Side chain by side chain: a minibinder for Prp

The starting design is a 73-residue minibinder that lays two helices against its target, the bacterial ribosomal processing cysteine protease Prp.

Target sequence: MINVTIYKDSSDQFVGFEFDGHAEADEYGRDIVCAAASVLSINTINSIEEFTDDAFECNSDEESGYLMFRLTEELSNESKILMKSLVRGVKDIQKDNEKYIKIVFKEV

Starting design: SRRARLQGLRRFAQAEKEKAEEAAARAQRAVEENAGDDGARRFFERAKSELEGLAAALQRLIDVIDEMLRELQ

Structure prediction before any mutation:
């Protein structure tokens, strides 16, 4: 199972995420879900870096399949939209793959 | 540093791409092993196609990271 944590602030604004790639089920289903989540998350990080000046933290560990990203100051409107897009994409992946991906929302 | 962070993200993306490529190769072998079962064969053909597409998408994201790294030089 891949664990996705979505971080939100007290205003329900999405401000970050964490992927932990502990998958155990059907190998092909896990591989597809992992790759899709990686495409969405990396595209979002690249877009925030390219299109905004927002401050953020990002840590990755390729061996464990760990990826963390968190906006650390007030978000631009562009980053707010990009985070909403990421959350929509991850929920869409989960819709047909519930046995491979779990999504938890946490207030920070 | 920004360079070190981008290099880390690049390594992560490369590892994910390689996993998808390895899975696509396994799916191709499953296609061949199930040639007499049209349902199984079509399932593995679709899995292979999806994994190849995801690997290609990851390569394009790596290319973006590489451009960012070049801009730091």
């Amino acid at each position: 199972m891949i664990n996705v944590t979505i971080y939100k602030d007290s205003s329900d604004q999405f401000v970050g995420f964490e992927f932990d790639g502990h998958a155990e089920a059907d190998e092909y289903g896990r591989d597809i879900v992992c790759a899709a989540a990686s495409v969405l998350s990396i595209n979002t990080i690249n877009s925030i870096e390219e299109f905004t000046d927002d401050a953020f933290e990002c840590n990755s560990d390729e061996e464990s399949g760990y990826l963390m990203f968190r906006l650390t100051e007030e978000l631009s409107n562009e980053s707010k939209i990009l985070m909403k897009s990421l959350v929509r994409g991850v929920k869409d992946i989960q819709k047909d793959n519930e046995k491979y991906i779990k999504i938890v929302f946490k207030e920070v | 540093s920004r360079r070190a962070r981008l290099q880390g993200l690049r390594r992560f993306a490369q590892a994910e791409k390689e996993k998808a490529e390895e899975a696509a190769a396994r799916a191709q072998r499953a296609v061949e092993e199930n040639a007499g079962d049209d349902g199984a064969r079509r399932f593995f053909e679709r899995a292979k196609s999806e994994l190849e597409g995801l690997a290609a998408a990851l390569q394009r994201l790596i290319d973006v990271i590489d451009e960012m790294l070049r801009e730091l030089q």

On the binder's first helix, F12 nestles between a target helix and neighbouring strands, E16 hydrogen-bonds to target S38, and arginines pair with target D31, E49 and E62. The second helix runs a row of leucines along the target's helical surface from D31 to N43. Every structure and binding outcome here is a computer prediction, not a measurement. Each mutant is built on and compared with the current lead, initially the starting design.

Problem: Binder A47, on the second helix, only grazes target I32. Would A to I at position 47 make binding weaker or stronger?

Solution: Stronger, the prediction says. Isoleucine rests against target Y28 and I32, probably filling hydrophobic space that alanine leaves open. This mutant becomes the current lead.

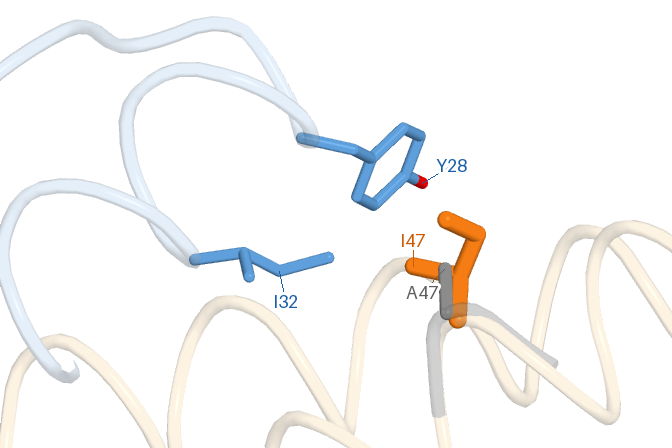
A to I at position 47, with the old side chain gray, the new one orange, and target Y28 and I32 blue. Throughout, dashed lines are the polar contacts of just the one model drawn; the text counts only contacts that most of the models share.

Problem: Binder E16 hydrogen-bonds to target S38, and binder V64 leans on target N46. Would E to L at position 16 plus V to Y at position 64 be an upgrade?

Solution: No, a large predicted downgrade. The tyrosine keeps the N46 contact and hydrogen-bonds to target E50, but the leucine only brushes target C34 and S38, and some packing elsewhere disappears. Losing the S38 hydrogen bond is a plausible cause, though either substitution could contribute.

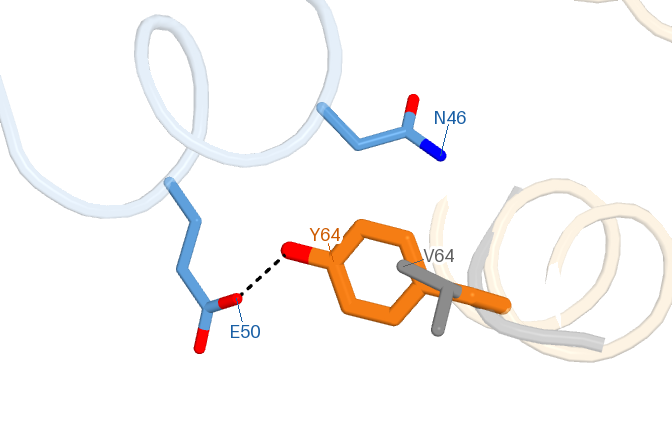
V to Y at position 64, beside target N46 and E50.

Problem: Binder R2 forms a salt bridge with target E49, and binder L51 lies against target D31 and I32. Do R to K at position 2 and L to Y at position 51 cost us anything?

Solution: Yes, much predicted binding is lost. Lysine keeps the salt bridge, while tyrosine keeps leucine's partners and hydrogen-bonds to the backbone of target Y28 and I32. Binder A27 stops packing against target Y28, which may signal crowding, but the contacts hardly explain so large a drop.

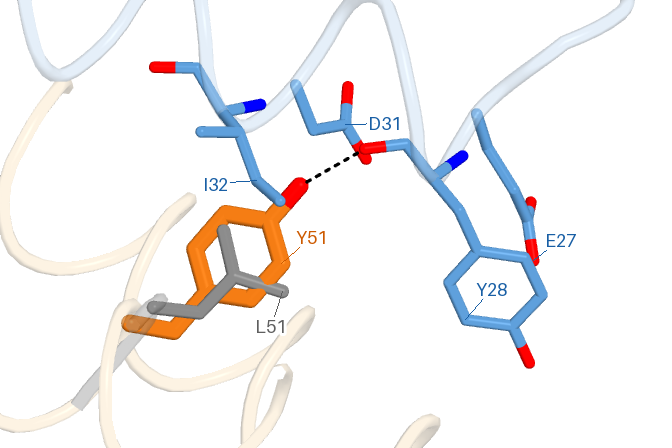
L to Y at position 51, among target E27, Y28, D31 and I32.

Problem: Binder R11 pairs with target E62, and binder E16 with target S38. Can a mutant with R to Y at position 11 and E to L at position 16 out-bind the current lead?

Solution: No, it is predicted to fall far short. It cannot be placed reliably on the target, so its contacts are unknown. Removing a salt bridge and a hydrogen bond together may leave the first helix poorly anchored.

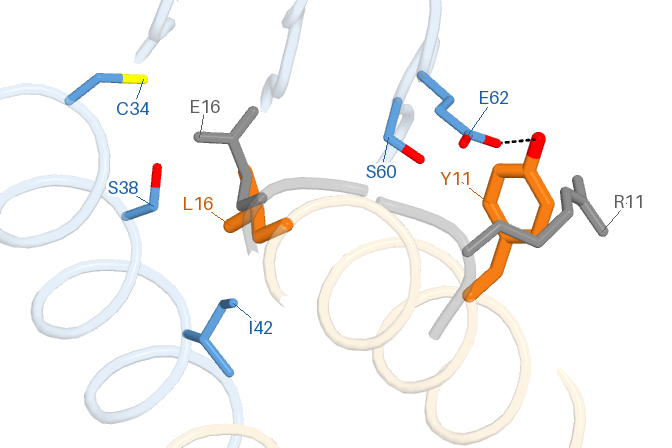
R to Y at position 11 and E to L at position 16, with target residues including S38 and E62.

Problem: Binder L61, on the second helix, sits against target V39, I42 and N43. Does L to E at position 61 reduce affinity?

Solution: No, predicted affinity increases. Glutamate gives up V39 but still touches I42 and N43, and it hydrogen-bonds to target N43 and N46. Asparagine amides can donate hydrogen bonds to a carboxylate, which likely makes glutamate the better match. The mutant becomes the current lead, carrying I47 and E61.

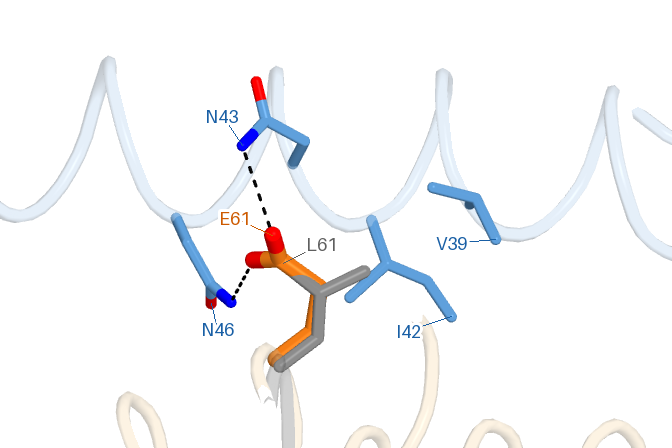
L to E at position 61, facing target V39, I42, N43 and N46.

Problem: Binder I65 makes only glancing contact with target I42 and N46. Does I to S at position 65 compromise recognition?

Solution: No, modelled recognition is essentially unaffected. Serine hydrogen-bonds to target N46, and some extra packing appears elsewhere. An exposed hydrogen bond may gain little over bonding with water. The current lead keeps isoleucine.

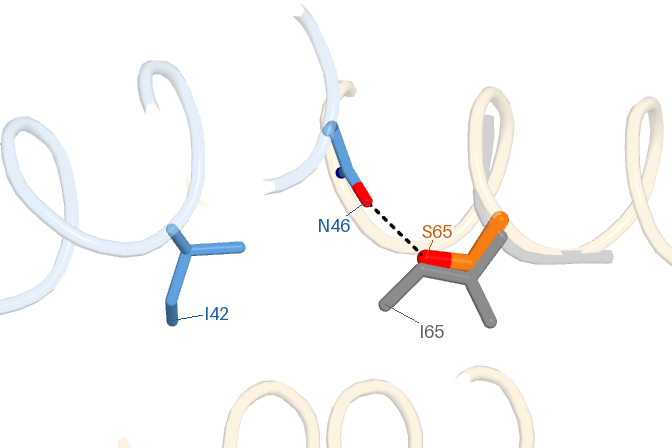
I to S at position 65, near target I42 and N46.

Problem: Binder R26 touches target Y28, makes a backbone hydrogen bond with it, and forms a salt bridge with target D31. Would R to F at position 26 weaken or strengthen binding?

Solution: Probably neither; the predictions are roughly equal. Phenylalanine keeps both Y28 interactions without the salt bridge, suggesting that this charge pair is dispensable. Arginine stays.

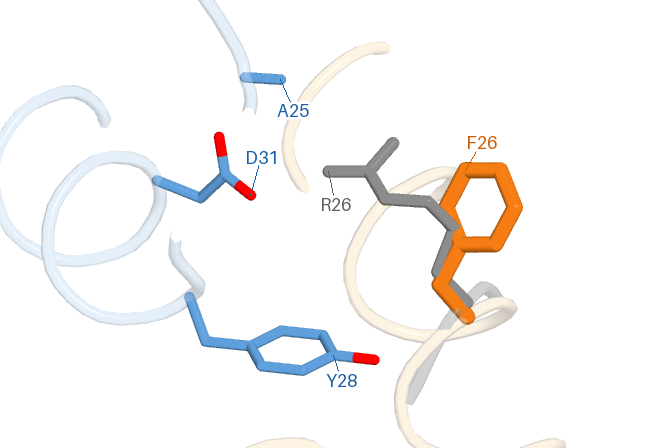
R to F at position 26, with target A25, Y28 and D31.

Problem: Binder L54 covers target I32, A35 and A36. Suppose someone changes L to Y at position 54. Is that an upgrade?

Solution: No, the prediction is more of a wash. Tyrosine keeps both alanines and trades target I32 for V39, so one hydrophobic contact seems to replace another. The substitution is not carried forward.

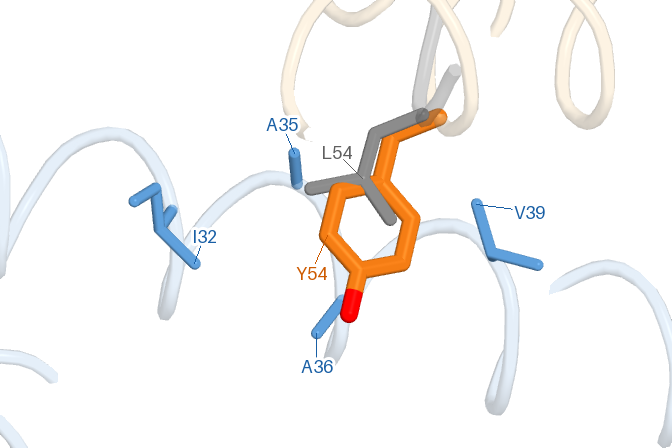
L to Y at position 54, over target I32, A35, A36 and V39.

Problem: Binder A13 scarcely reaches target I42, while binder E16 bonds to target S38. Do A to W at position 13 and E to N at position 16 cost any binding?

Solution: Yes, the computed loss is large. Tryptophan meets target S38, S41, I42 and L67, but binder L9 loses target I42 and I45, and the shorter asparagine makes no hydrogen bond to S38. Displacement by the bulky ring, the missing bond, or both could be responsible.

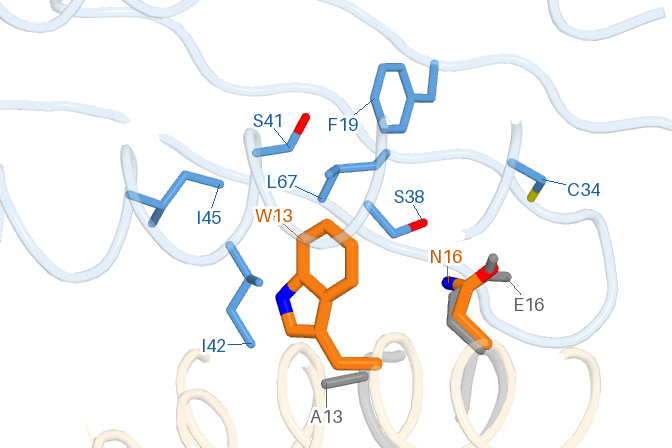
A to W at position 13 and E to N at position 16, with target residues including S38, S41, I42 and L67.

Problem: Binder M68, late in the second helix, rests on target N46 and E49. Can the mutant with M to H at position 68 out-bind the current lead?

Solution: No, it ties in the prediction. Histidine touches the same residues, so this polar patch apparently accepts either side chain. Methionine remains.

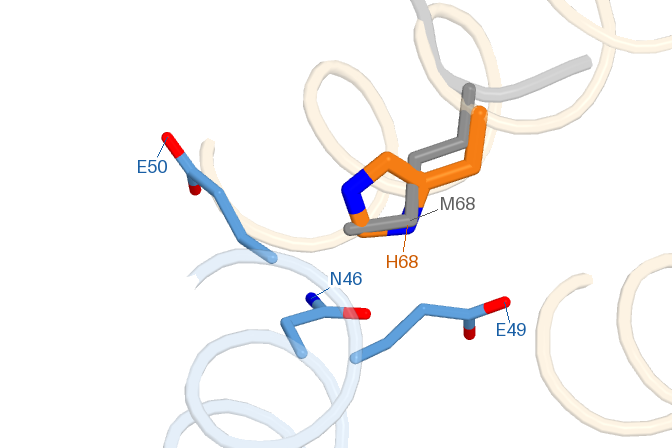
M to H at position 68, alongside target N46, E49 and E50.

Problem: Binder F12 is surrounded by target F19, I42, S60, G65, Y66 and L67. Does F to Y at position 12 reduce affinity?

Solution: No, computed affinity seems steady. Tyrosine loses target F19, adds target E62 and keeps the rest, suggesting that the shared aromatic ring does most of the work. The current lead retains phenylalanine.

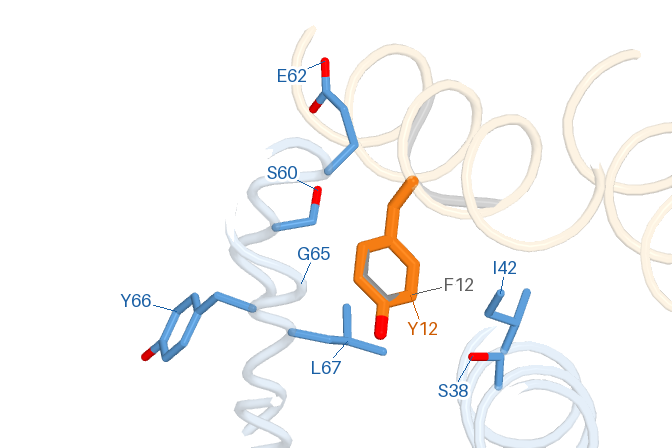
F to Y at position 12, amid target residues including I42, S60, E62, Y66 and L67.

Problem: Binder F44, on the second helix, leans against target Y28. Does F to Q at position 44 compromise recognition?

Solution: No, predicted recognition is about the same. Glutamine also lies against Y28, so this contact does not appear to need an aromatic ring. The current lead is unchanged.

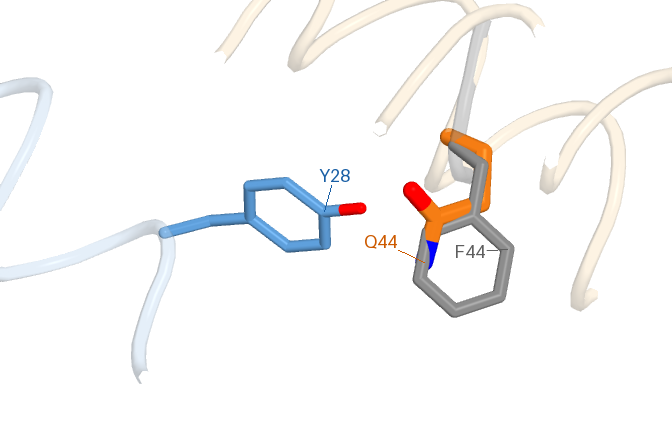
F to Q at position 44, next to target Y28.

Problem: Binder L6, early in the first helix, just brushes target E49. Would L to M at position 6 make binding weaker or stronger?

Solution: Probably neither, as modelled. Methionine makes fuller contact with E49, but a nonpolar chain probably gains little against a charged residue. Leucine stays.

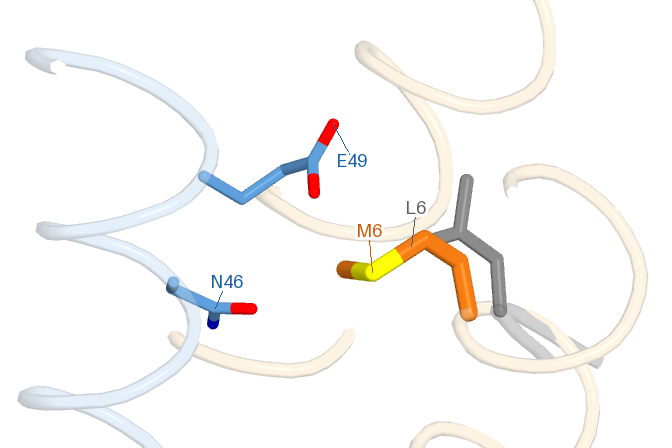
L to M at position 6, near target N46 and E49.

Problem: Binder F12 fills the site lined by target F19, I42 and L67, and binder L54 covers target I32, A35 and A36. Would F to S at position 12 with L to I at position 54 be an upgrade?

Solution: No, a steep predicted downgrade, with no dependable bound arrangement to inspect. Serine is probably too small and polar to replace the ring, although isoleucine, branched close to the backbone, may also fit its site poorly.

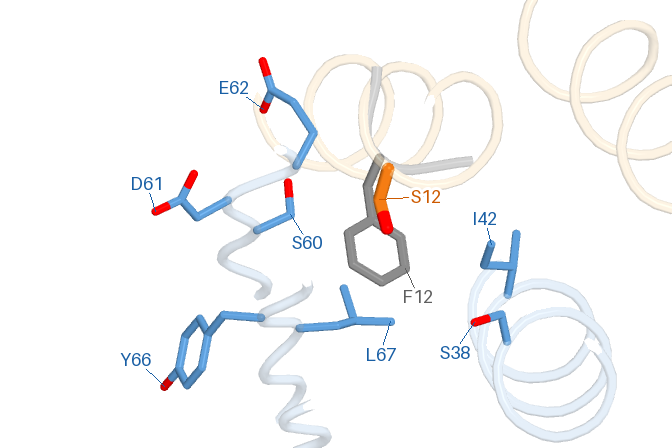
F to S at position 12, with the mutant overlaid on the earlier design's pose, near target I42, S60, Y66 and L67.

Problem: Binder A30 skims target Y28, while binder F43 has no consistent target contact. Do A to D at position 30 and F to E at position 43 cost us anything?

Solution: No, the mutant gains predicted binding. Aspartate hydrogen-bonds to target Y28, and binder A27 makes a backbone hydrogen bond to it too, though binder I47 loses target I32. The new glutamate has no regular target partner. The bonds to Y28 offer a likely explanation, but neither substitution is tested alone. Both join I47 and E61 in the current lead.

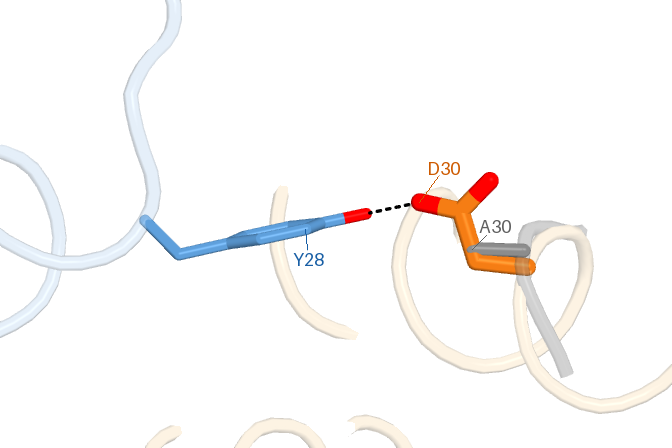
A to D at position 30, beside target Y28.

Problem: In this lead, binder I65 still only grazes target I42 and N46. Can I to S at position 65 produce a tighter binder in this setting?

Solution: No, the prediction is another tie. Serine again hydrogen-bonds to target N46, apparently with no net benefit, and is not adopted.

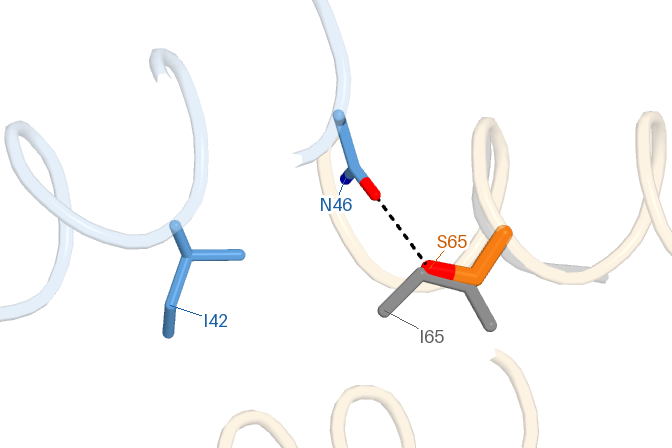
I to S at position 65, shown with target I42 and N46.

Problem: Binder R11 forms a salt bridge with target E62, and binder A23 touches target D31. Do R to D at position 11 and A to Y at position 23 reduce affinity?

Solution: Yes, predicted affinity decreases. Aspartate puts a negative charge near target E62. Tyrosine hydrogen-bonds to target D26 and contacts target Y28 and D31, while binder R26 loses its salt bridge. Charge repulsion is a reasonable suspect, though the tyrosine may share the blame.

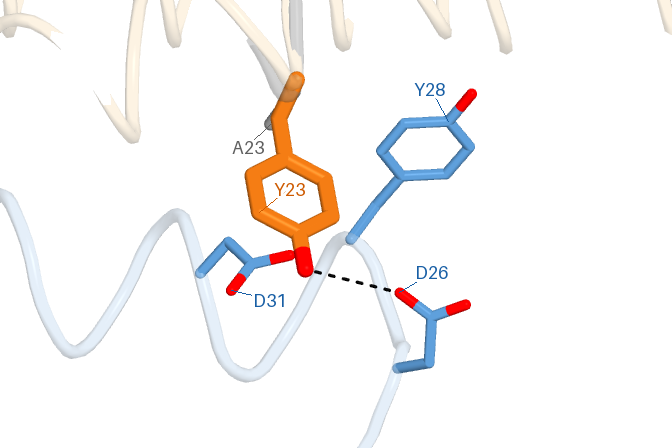
A to Y at position 23, with target D26, Y28 and D31.

Problem: Binder L6 lightly touches target E49, and binder I47 rests on target Y28. Do L to Y at position 6 and I to W at position 47 compromise recognition?

Solution: Yes, modelled recognition suffers. Tyrosine settles against target E49, and tryptophan against target Y28 and I32. These added contacts do not explain the decline, though either ring could be too bulky for its position.

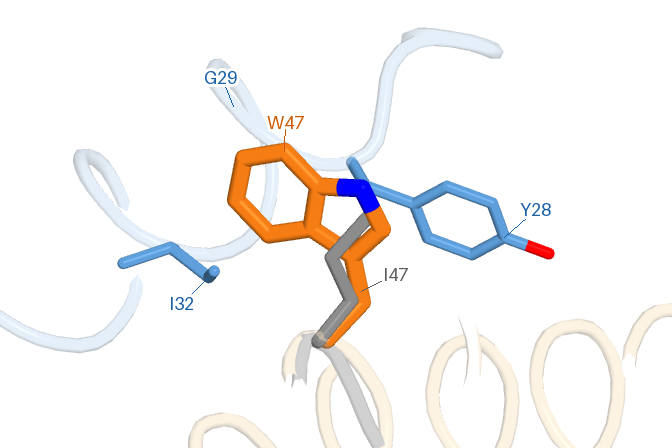
I to W at position 47, by target Y28, G29 and I32.

Problem: Binder R26 contacts target D26, Y28 and D31, and binder E61 hydrogen-bonds to target N43 and N46. Would R to Y at position 26 with E to L at position 61 weaken or strengthen binding?

Solution: Weaken it, most likely, going by the prediction. Tyrosine keeps only target Y28, while leucine regains target V39 but loses the bonds to both asparagines. Since phenylalanine at 26 is neutral earlier and glutamate at 61 helps on its own, the return to leucine is the likelier cause.

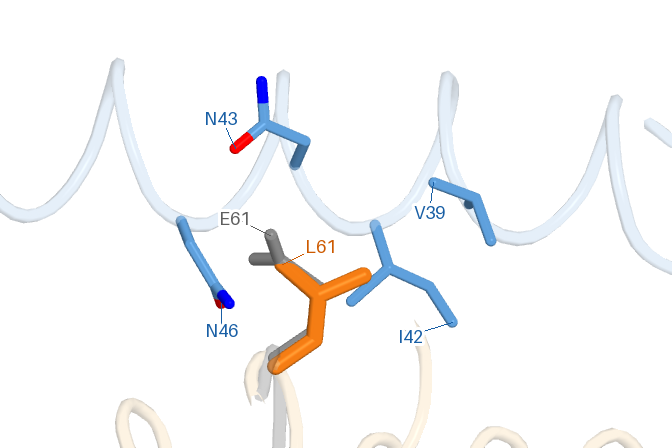
E to L at position 61, opposite target V39, I42, N43 and N46.

The best design overall carries A to D at position 30, F to E at position 43, A to I at position 47 and L to E at position 61. It is predicted to bind far better than the start, with a confidently modelled interface.

Final design: SRRARLQGLRRFAQAEKEKAEEAAARAQRDVEENAGDDGARREFERIKSELEGLAAALQREIDVIDEMLRELQ

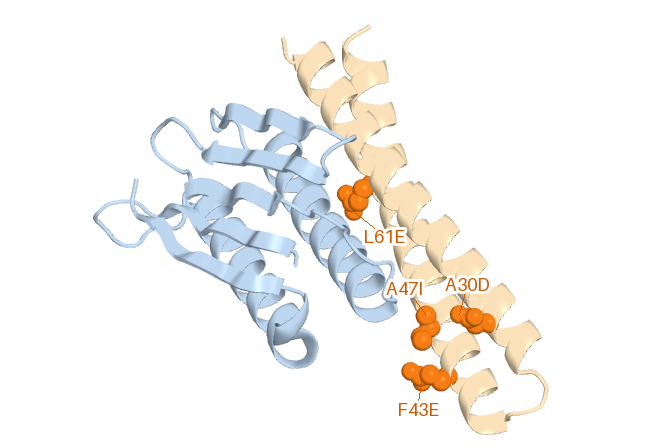
The final complex, with the target pale blue, the binder pale orange, and side chains that differ from the start as orange spheres.

So what does Prp want from a binder? The predictions favor a hydrophobic centre with well-placed polar partners. Binder position 12 takes an aromatic ring, phenylalanine or tyrosine, against target I42 and L67, while leucines at 51, 54 and 58 cover the target helix, with tyrosine tolerated at 54. The clearest individual gains are isoleucine at 47, beside target Y28, and glutamate at 61, bonding to target N43 and N46. Aspartate at 30 and glutamate at 43 are favored as a pair.

The predictions also favor keeping binder E16 on target S38 and binder R11 opposite target E62. Every mutant lacking either fares worse, although each carries a second substitution. Binder positions 6, 26, 44, 65 and 68 tolerate the single substitutions tried. On the less certain evidence of paired changes, the things to avoid are a small polar residue at 12, a negative charge at 11, and bulky rings at 13, 47 or 51, even when they add contacts.